# Nanobody variants against a bacterial CBS domain-containing protein

The target is a CBS domain-containing protein from Bacteria.

Target sequence: MPKVRDLMTRRVECIGADETLEVAARRLRDLDVGALPVLAPDGDLAGMLTDRDIVIRGIAEGSDARSERVGAIAARPPVTIDPEATIENAIALMEGRRVRRLPVIQEGRLVGILAQADVARYYATYRVGELIAFISQ

Starting nanobody, numbered sequentially along the chain: DVQLQESGGGLVQAGGSLRLSCAASGSILDLILIGWWRQAPGKEREFVARIINGTQIGLADSVKGRFTISIDSAENTLALQMNRLKPEDTAVYYCFALLPDRYWGQGTQVTVSS

A model of the two together, with the target as the first chain:
Amino acid sequence: MPKVRDLMTRRVECIGADETLEVAARRLRDLDVGALPVLAPDGDLAGMLTDRDIVIRGIAEGSDARSERVGAIAARPPVTIDPEATIENAIALMEGRRVRRLPVIQEGRLVGILAQADVARYYATYRVGELIAFISQ
Amino acid sequence: DVQLQESGGGLVQAGGSLRLSCAASGSILDLILIGWWRQAPGKEREFVARIINGTQIGLADSVKGRFTISIDSAENTLALQMNRLKPEDTAVYYCFALLPDRYWGQGTQVTVSS
């Protein structure tokens, strides 16, 4: 049974709390992700910014994306998970908290990020391999 | 472990310039964050400048317009160019890295005389 650490992405792409919403939107687009961990200037995990946050908390509230800062609208505190947690726990947390990406924290350290797509890709791969073995009988 | 070694500190007259360098044992571009903090006598360590994921530059308000931070990927070093130095810039300057543990260099003294 896989753990969060087995499926997580270890190279964590982040966005600084002092960046503008415009810069953040470009990073989300360029990385093809719906959310990024937000770092305070000192490197602490300050929150999680979603593309929906930019729309709902930024644009819809009349913010200028060229001047409004990520830190002003990012969710706080972020929903996180331990690398030793089971994938079932991660799925339950994503569903219960309505999040698709979880920063993975171990002893206060941002060690990875787990996306719903990572979990889905694992299960699709496992089921495909299982089907191929059955057909080849 | 990331090992960090600062260099380039020294004594300089107000209005002068210094360039600090930080050599890292692993690839700087793989770090979540690399940057500079400083600590003046009797004060807490304070943020100066950092780079997130090799591209996102941030500077403390007190140094904007005077300091520039950059990575030399060929030499695998972080640089801090300090211009128009003031006596209040006097401090020990520390290189700092996040991956995902926090690593500090030993520090280099910068002294700005009036």

All structures and binding effects described here are computational predictions that only experiments could confirm.

## CDR2 and its flanking loops

With R50->S in CDR2, the nanobody ranks far worse than the starting design, which stays the baseline. Binder R50 forms a salt bridge with target D18, whereas the short, neutral serine only grazes target P41. Across the interface, binder I32 gains packing on target V12, but binder P100 comes off target R109 and binder R102 loses its hydrogen bond to the target D42 backbone. The salt bridge may therefore help to position the whole nanobody.

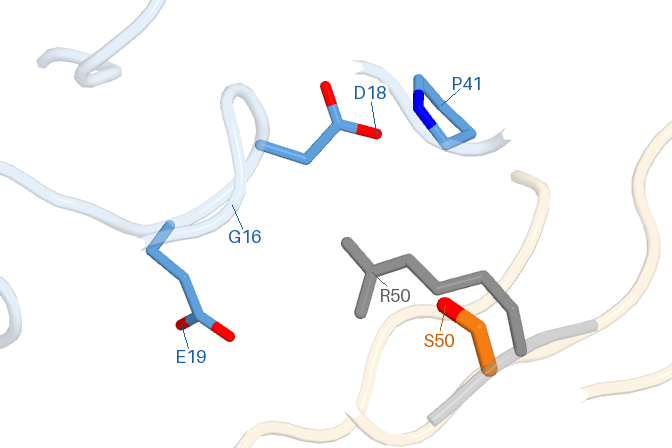
R50->S near target G16, D18, E19 and P41, with the old side chain in gray, the new one in orange and target residues in blue. In every panel, a dashed line is a polar contact in that particular model; the discussion ignores those that don't recur across predictions.

The variant I52->L + F96->Y + P100->V, spanning CDR2 and CDR3, underperforms the baseline by a wide margin in silico. In the baseline, binder I52 rests on target C14 and L39, binder F96 brushes target D42, and binder P100 lies against target R109 and V111. The mutations look modest, but the variant has no reliably predicted binding mode, and the loss cannot be assigned to any one of them.

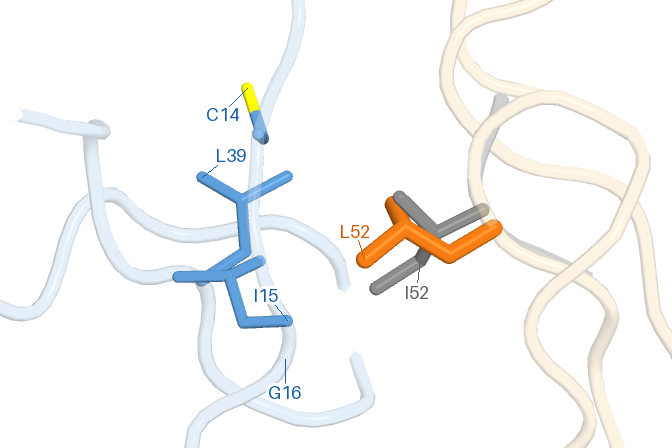
I52->L beside target C14, I15, G16 and L39.

Combining L33->R + Q56->E + R102->K, one mutation in each CDR, makes the modelled interaction much weaker. Originally, binder L33 sits loosely by target P41 and G43, and binder Q56 hydrogen-bonds to the backbone of target C14 and G16 while packing on I15 and R27. Binder R102 engages the target D42 backbone and the D44 carboxylate. The variant cannot be placed with confidence. The new charges at positions 33 and 56 are plausible suspects, though neither is isolated here.

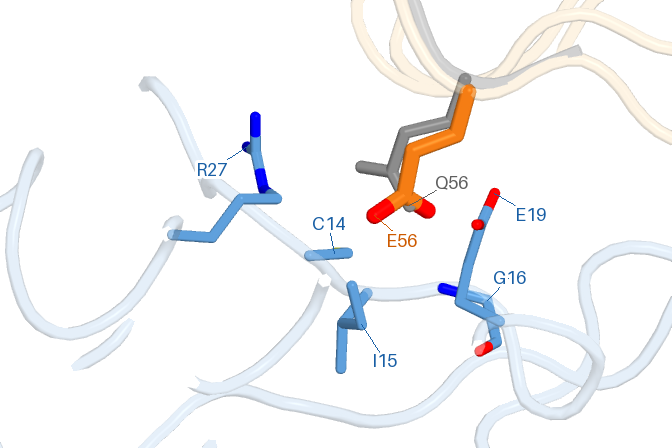
Q56->E, overlaid on the baseline pose, with target C14, I15, G16, E19 and R27.

## Loop positions facing target L39, V12 and R109

L33->K in CDR1 ranks far below the baseline. The leucine makes only light contact with target P41 and G43, yet with lysine no dependable complex is predicted. Although acidic target D42 and D44 belong to the same loop, the surface this position touches is uncharged, and burying an ammonium group there is probably costly.

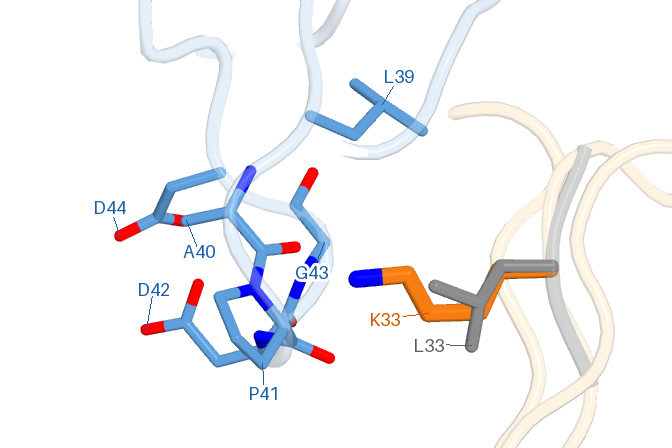
L33->K, superimposed on the baseline pose, with target L39, A40, P41, D42, G43 and D44.

At the adjacent CDR1 position, I32->F greatly weakens the modelled interaction. Binder I32 just reaches a hydrophobic patch formed by target C14, L39 and L110. Phenylalanine matches that chemistry, but the variant's placement becomes uncertain, which suggests that the space is too small for a rigid ring.

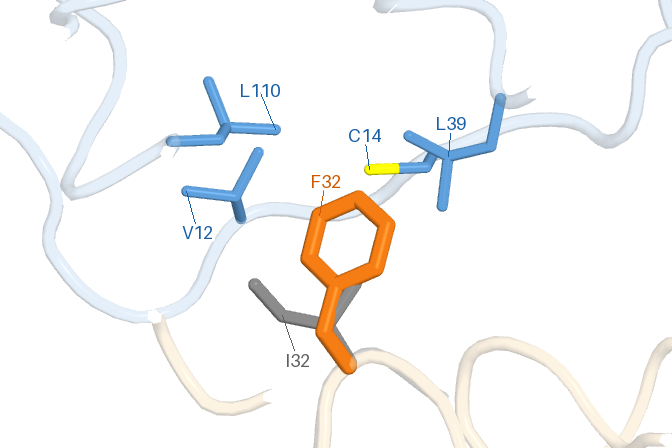
I32->F, laid over the baseline pose, with target V12, C14, L39 and L110.

The CDR2 variant N53->W heavily underperforms in silico. Binder N53 hydrogen-bonds to the backbone of target V12 and C14 and packs against E13, while the tryptophan variant has no trustworthy pose. A small amide is well suited to pairing with exposed backbone, and a bulky indole is unlikely to reproduce that geometry.

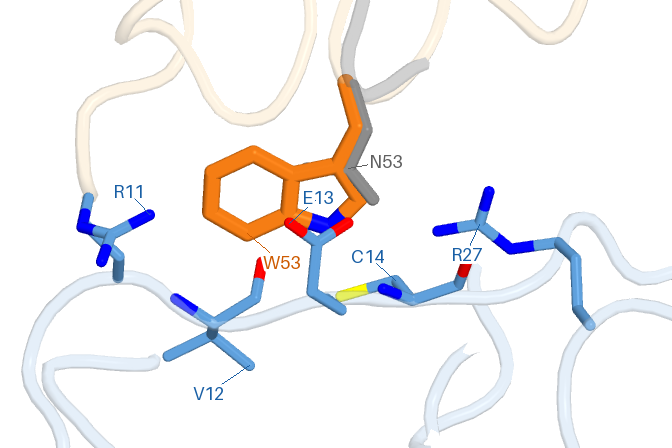
N53->W, overlaid on the baseline pose, with target R11, V12, E13, C14 and R27.

For P100->W in CDR3, the ranking is far worse. The compact proline fits against target R109 and V111, and no convincing arrangement emerges once it is replaced. Tryptophan may crowd this part of the target or alter the shape of CDR3.

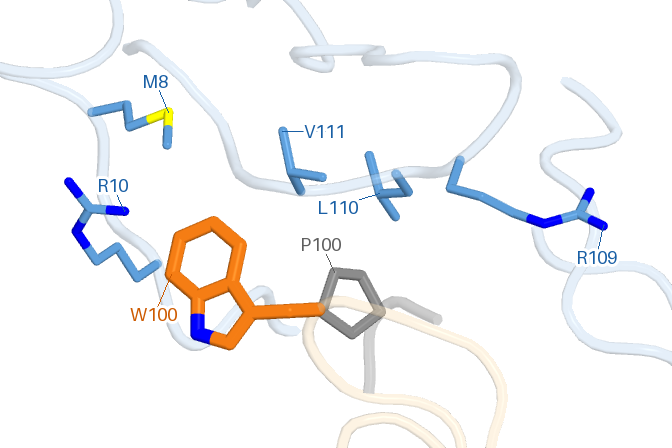
P100->W near target M8, R10, R109, L110 and V111.

With L33->M in CDR1, the modelled interaction gets stronger, and this variant becomes the baseline. Where leucine only skims target P41 and G43, methionine packs against target L39 and P41. Its unbranched, flexible side chain apparently reaches the hydrophobic surface more easily. Lysine is also long and flexible, so the contrast with L33->K points to a need for a nonpolar tip.

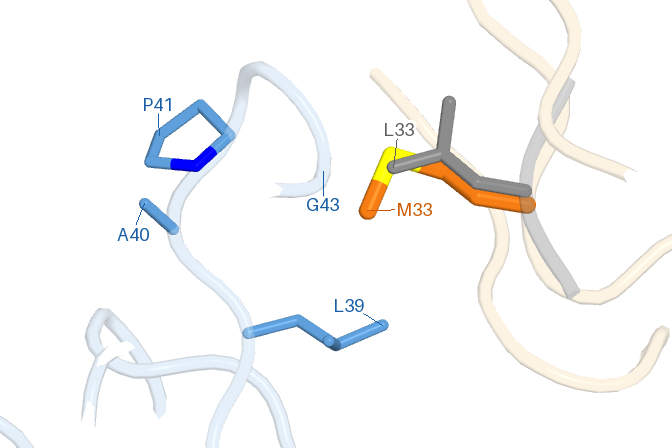
L33->M beside target L39, A40, P41 and G43.

## Polar contacts of CDR2 and CDR3

N53->D in CDR2 ranks far worse than the M33 baseline and is not kept. In that baseline, binder N53 hydrogen-bonds to target R27 as well as to the backbone of target V12 and C14. Aspartate retains the C14 bond and forms a salt bridge with R27, but it loses the V12 bond and brings a negative charge close to target E13. Repulsion and the missing amide donor probably outweigh the new ion pair.

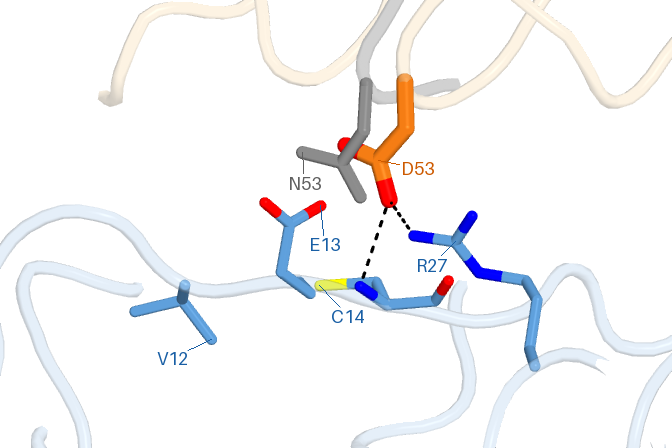
N53->D among target V12, E13, C14 and R27.

The single CDR3 mutation R102->K outperforms the baseline in silico and is carried forward with M33. Lysine preserves both the hydrogen bond to the target D42 backbone and the salt bridge with target D44, and it adds packing on target G43. Elsewhere, binder M33 also settles against G43, and the backbone of binder L29 hydrogen-bonds to target R11. The smaller charged group may allow a closer fit to this acidic loop. The result also suggests that the earlier L33->R + Q56->E + R102->K variant suffered from its other mutations.

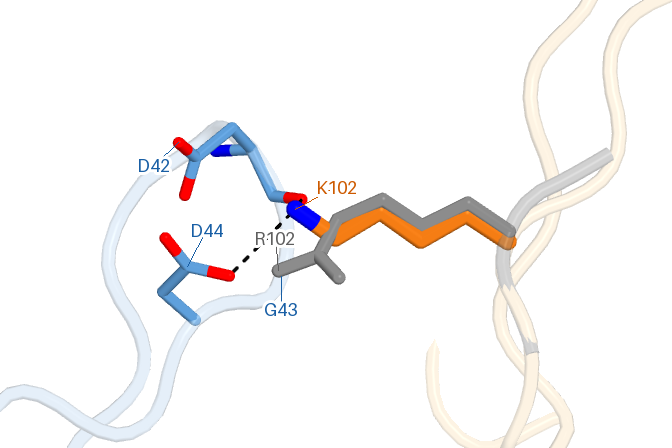
R102->K at target D42, G43 and D44.

Adding Q56->L + I57->N + P100->G, in CDR2 and CDR3, strengthens the modelled interaction, and all three enter the baseline. Binder L56 keeps the packing on target I15 and R27, but gives up glutamine's contact with target E19 and its hydrogen bonds to the C14 and G16 backbone. Binder position 57 only brushes E19 before and after. Binder G100 loses proline's packing on target V111 and lies loosely near target R109 and L110. The bond from binder L29 to target R11 and the packing of binder M33 on target P41 also disappear.

These contacts, mostly losses, do not explain the gain. Leucine may suit the nonpolar surface of target I15, or glycine may let CDR3 relax, but no mutation can be credited individually.

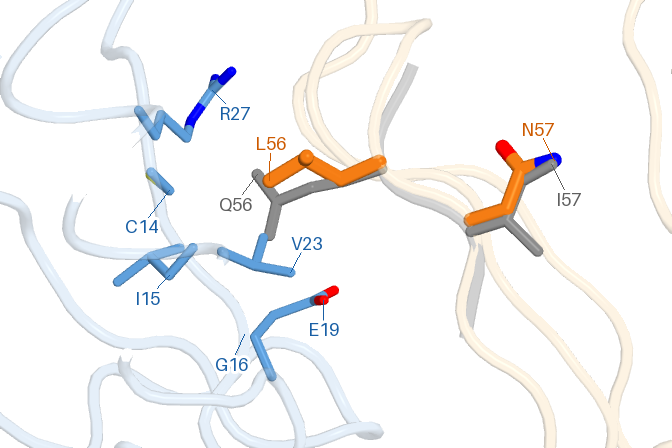
Q56->L + I57->N with target C14, I15, G16, E19, V23 and R27.

## Packing around target C14 and the P41 loop

I52->S in CDR2 leaves the modelled interaction much weaker, so isoleucine stays. Binder I52 packs on target C14, whereas serine makes no persistent contact with the target, and binder L56 also slips off target I15. The isoleucine seems to supply nonpolar bulk that both covers C14 and supports the rest of CDR2.

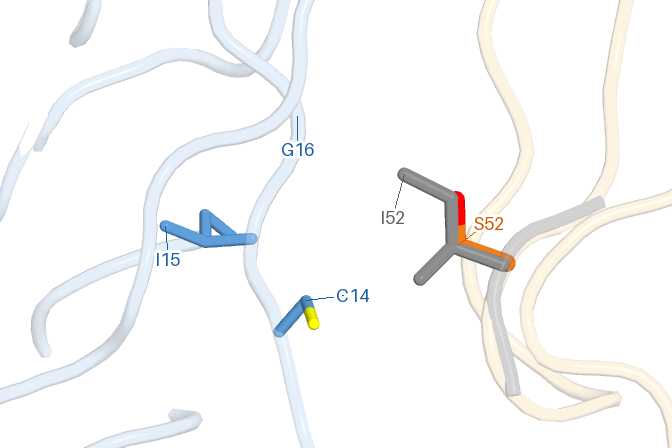
I52->S near target C14, I15 and G16.

The CDR1 variant I32->L ranks about level with the baseline and is not adopted. Isoleucine lightly touches target V12, C14, L39 and L110, while leucine packs more firmly on C14 and L39. The closer contact brings no clear predicted benefit. Taken with I32->F, this suggests room for a medium-sized aliphatic side chain but little more.

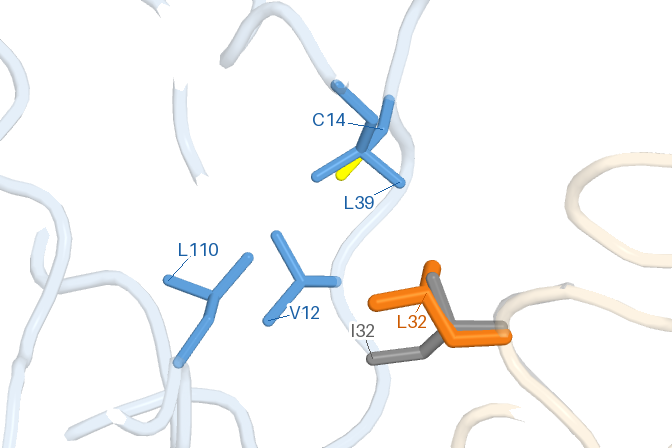
I32->L beside target V12, C14, L39 and L110.

M33->Y + R50->D + K102->N, which alters all three CDRs, underperforms severely in silico and leaves the baseline unchanged. In the baseline, binder M33 packs on target L39 and G43, binder R50 now pairs with target E19, and binder K102 holds target D42, G43 and D44. No credible pose is found for the variant. Reversing one positive charge and removing another, both opposite acidic residues, is a likely cause, although the bulkier tyrosine could also contribute.

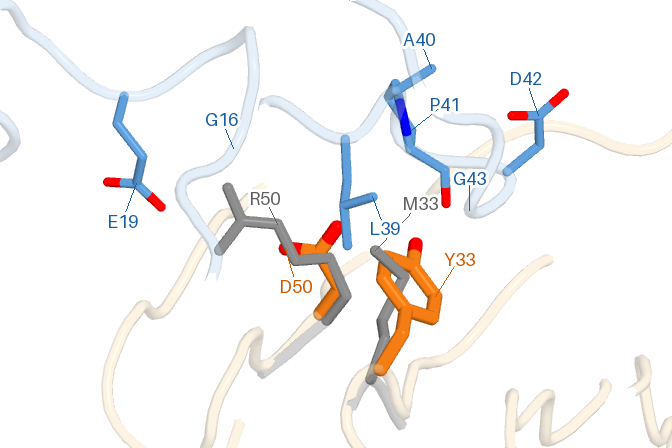
M33->Y + R50->D, superimposed on the baseline pose, with target G16, E19, L39, A40, P41, D42 and G43.

At the base of CDR3, F96->I ranks far worse and is discarded. Binder F96, only a marginal contact in the starting design, packs on target D42 in this baseline. Isoleucine keeps no stable contact with the target, and binder M33 loses its packing on target L39. The aromatic ring probably provides reach that isoleucine lacks and helps seat the target loop.

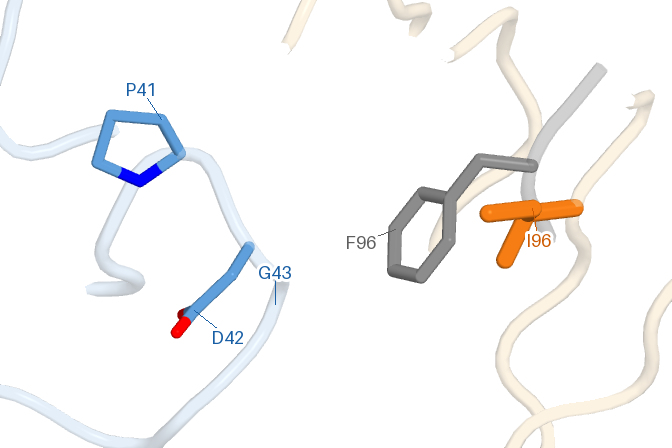
F96->I near target P41, D42 and G43.

## The resulting interface

The best design carries L33->M + Q56->L + I57->N + P100->G + R102->K. It ranks far better than the starting nanobody, and its interface is predicted with confidence.

Final sequence: DVQLQESGGGLVQAGGSLRLSCAASGSILDLIMIGWWRQAPGKEREFVARIINGTLNGLADSVKGRFTISIDSAENTLALQMNRLKPEDTAVYYCFALLGDKYWGQGTQVTVSS

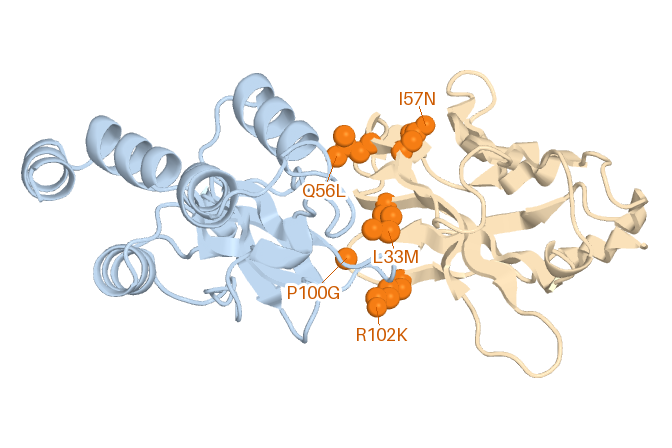
The whole final complex, with the target in pale blue, the binder in pale orange and side chains that differ from the start as orange spheres.

The predictions favor a binder that surrounds the target's L39 to D44 segment with nonpolar side chains. Flexible M33 covers target L39 and G43, aromatic F96 meets target D42, and the unvaried binder residues W37, F47 and L98 pack along target P41 to G43. On the CDR2 side, hydrophobic I52 covers target C14, and L56 lies on target I15 and R27. Binder position 53 is best served by a small neutral amide that bonds to the target V12 and C14 backbone.

Complementary charges complete the modelled interface: binder R50 faces target D18 or E19, binder K102 is preferred to arginine at target D44, and the unvaried binder D101 pairs with target R109. The predictions argue against large rings at binder positions 32, 53 and 100, a positive charge at 33, a negative charge at 53, and shorter side chains at 50, 52 and 96.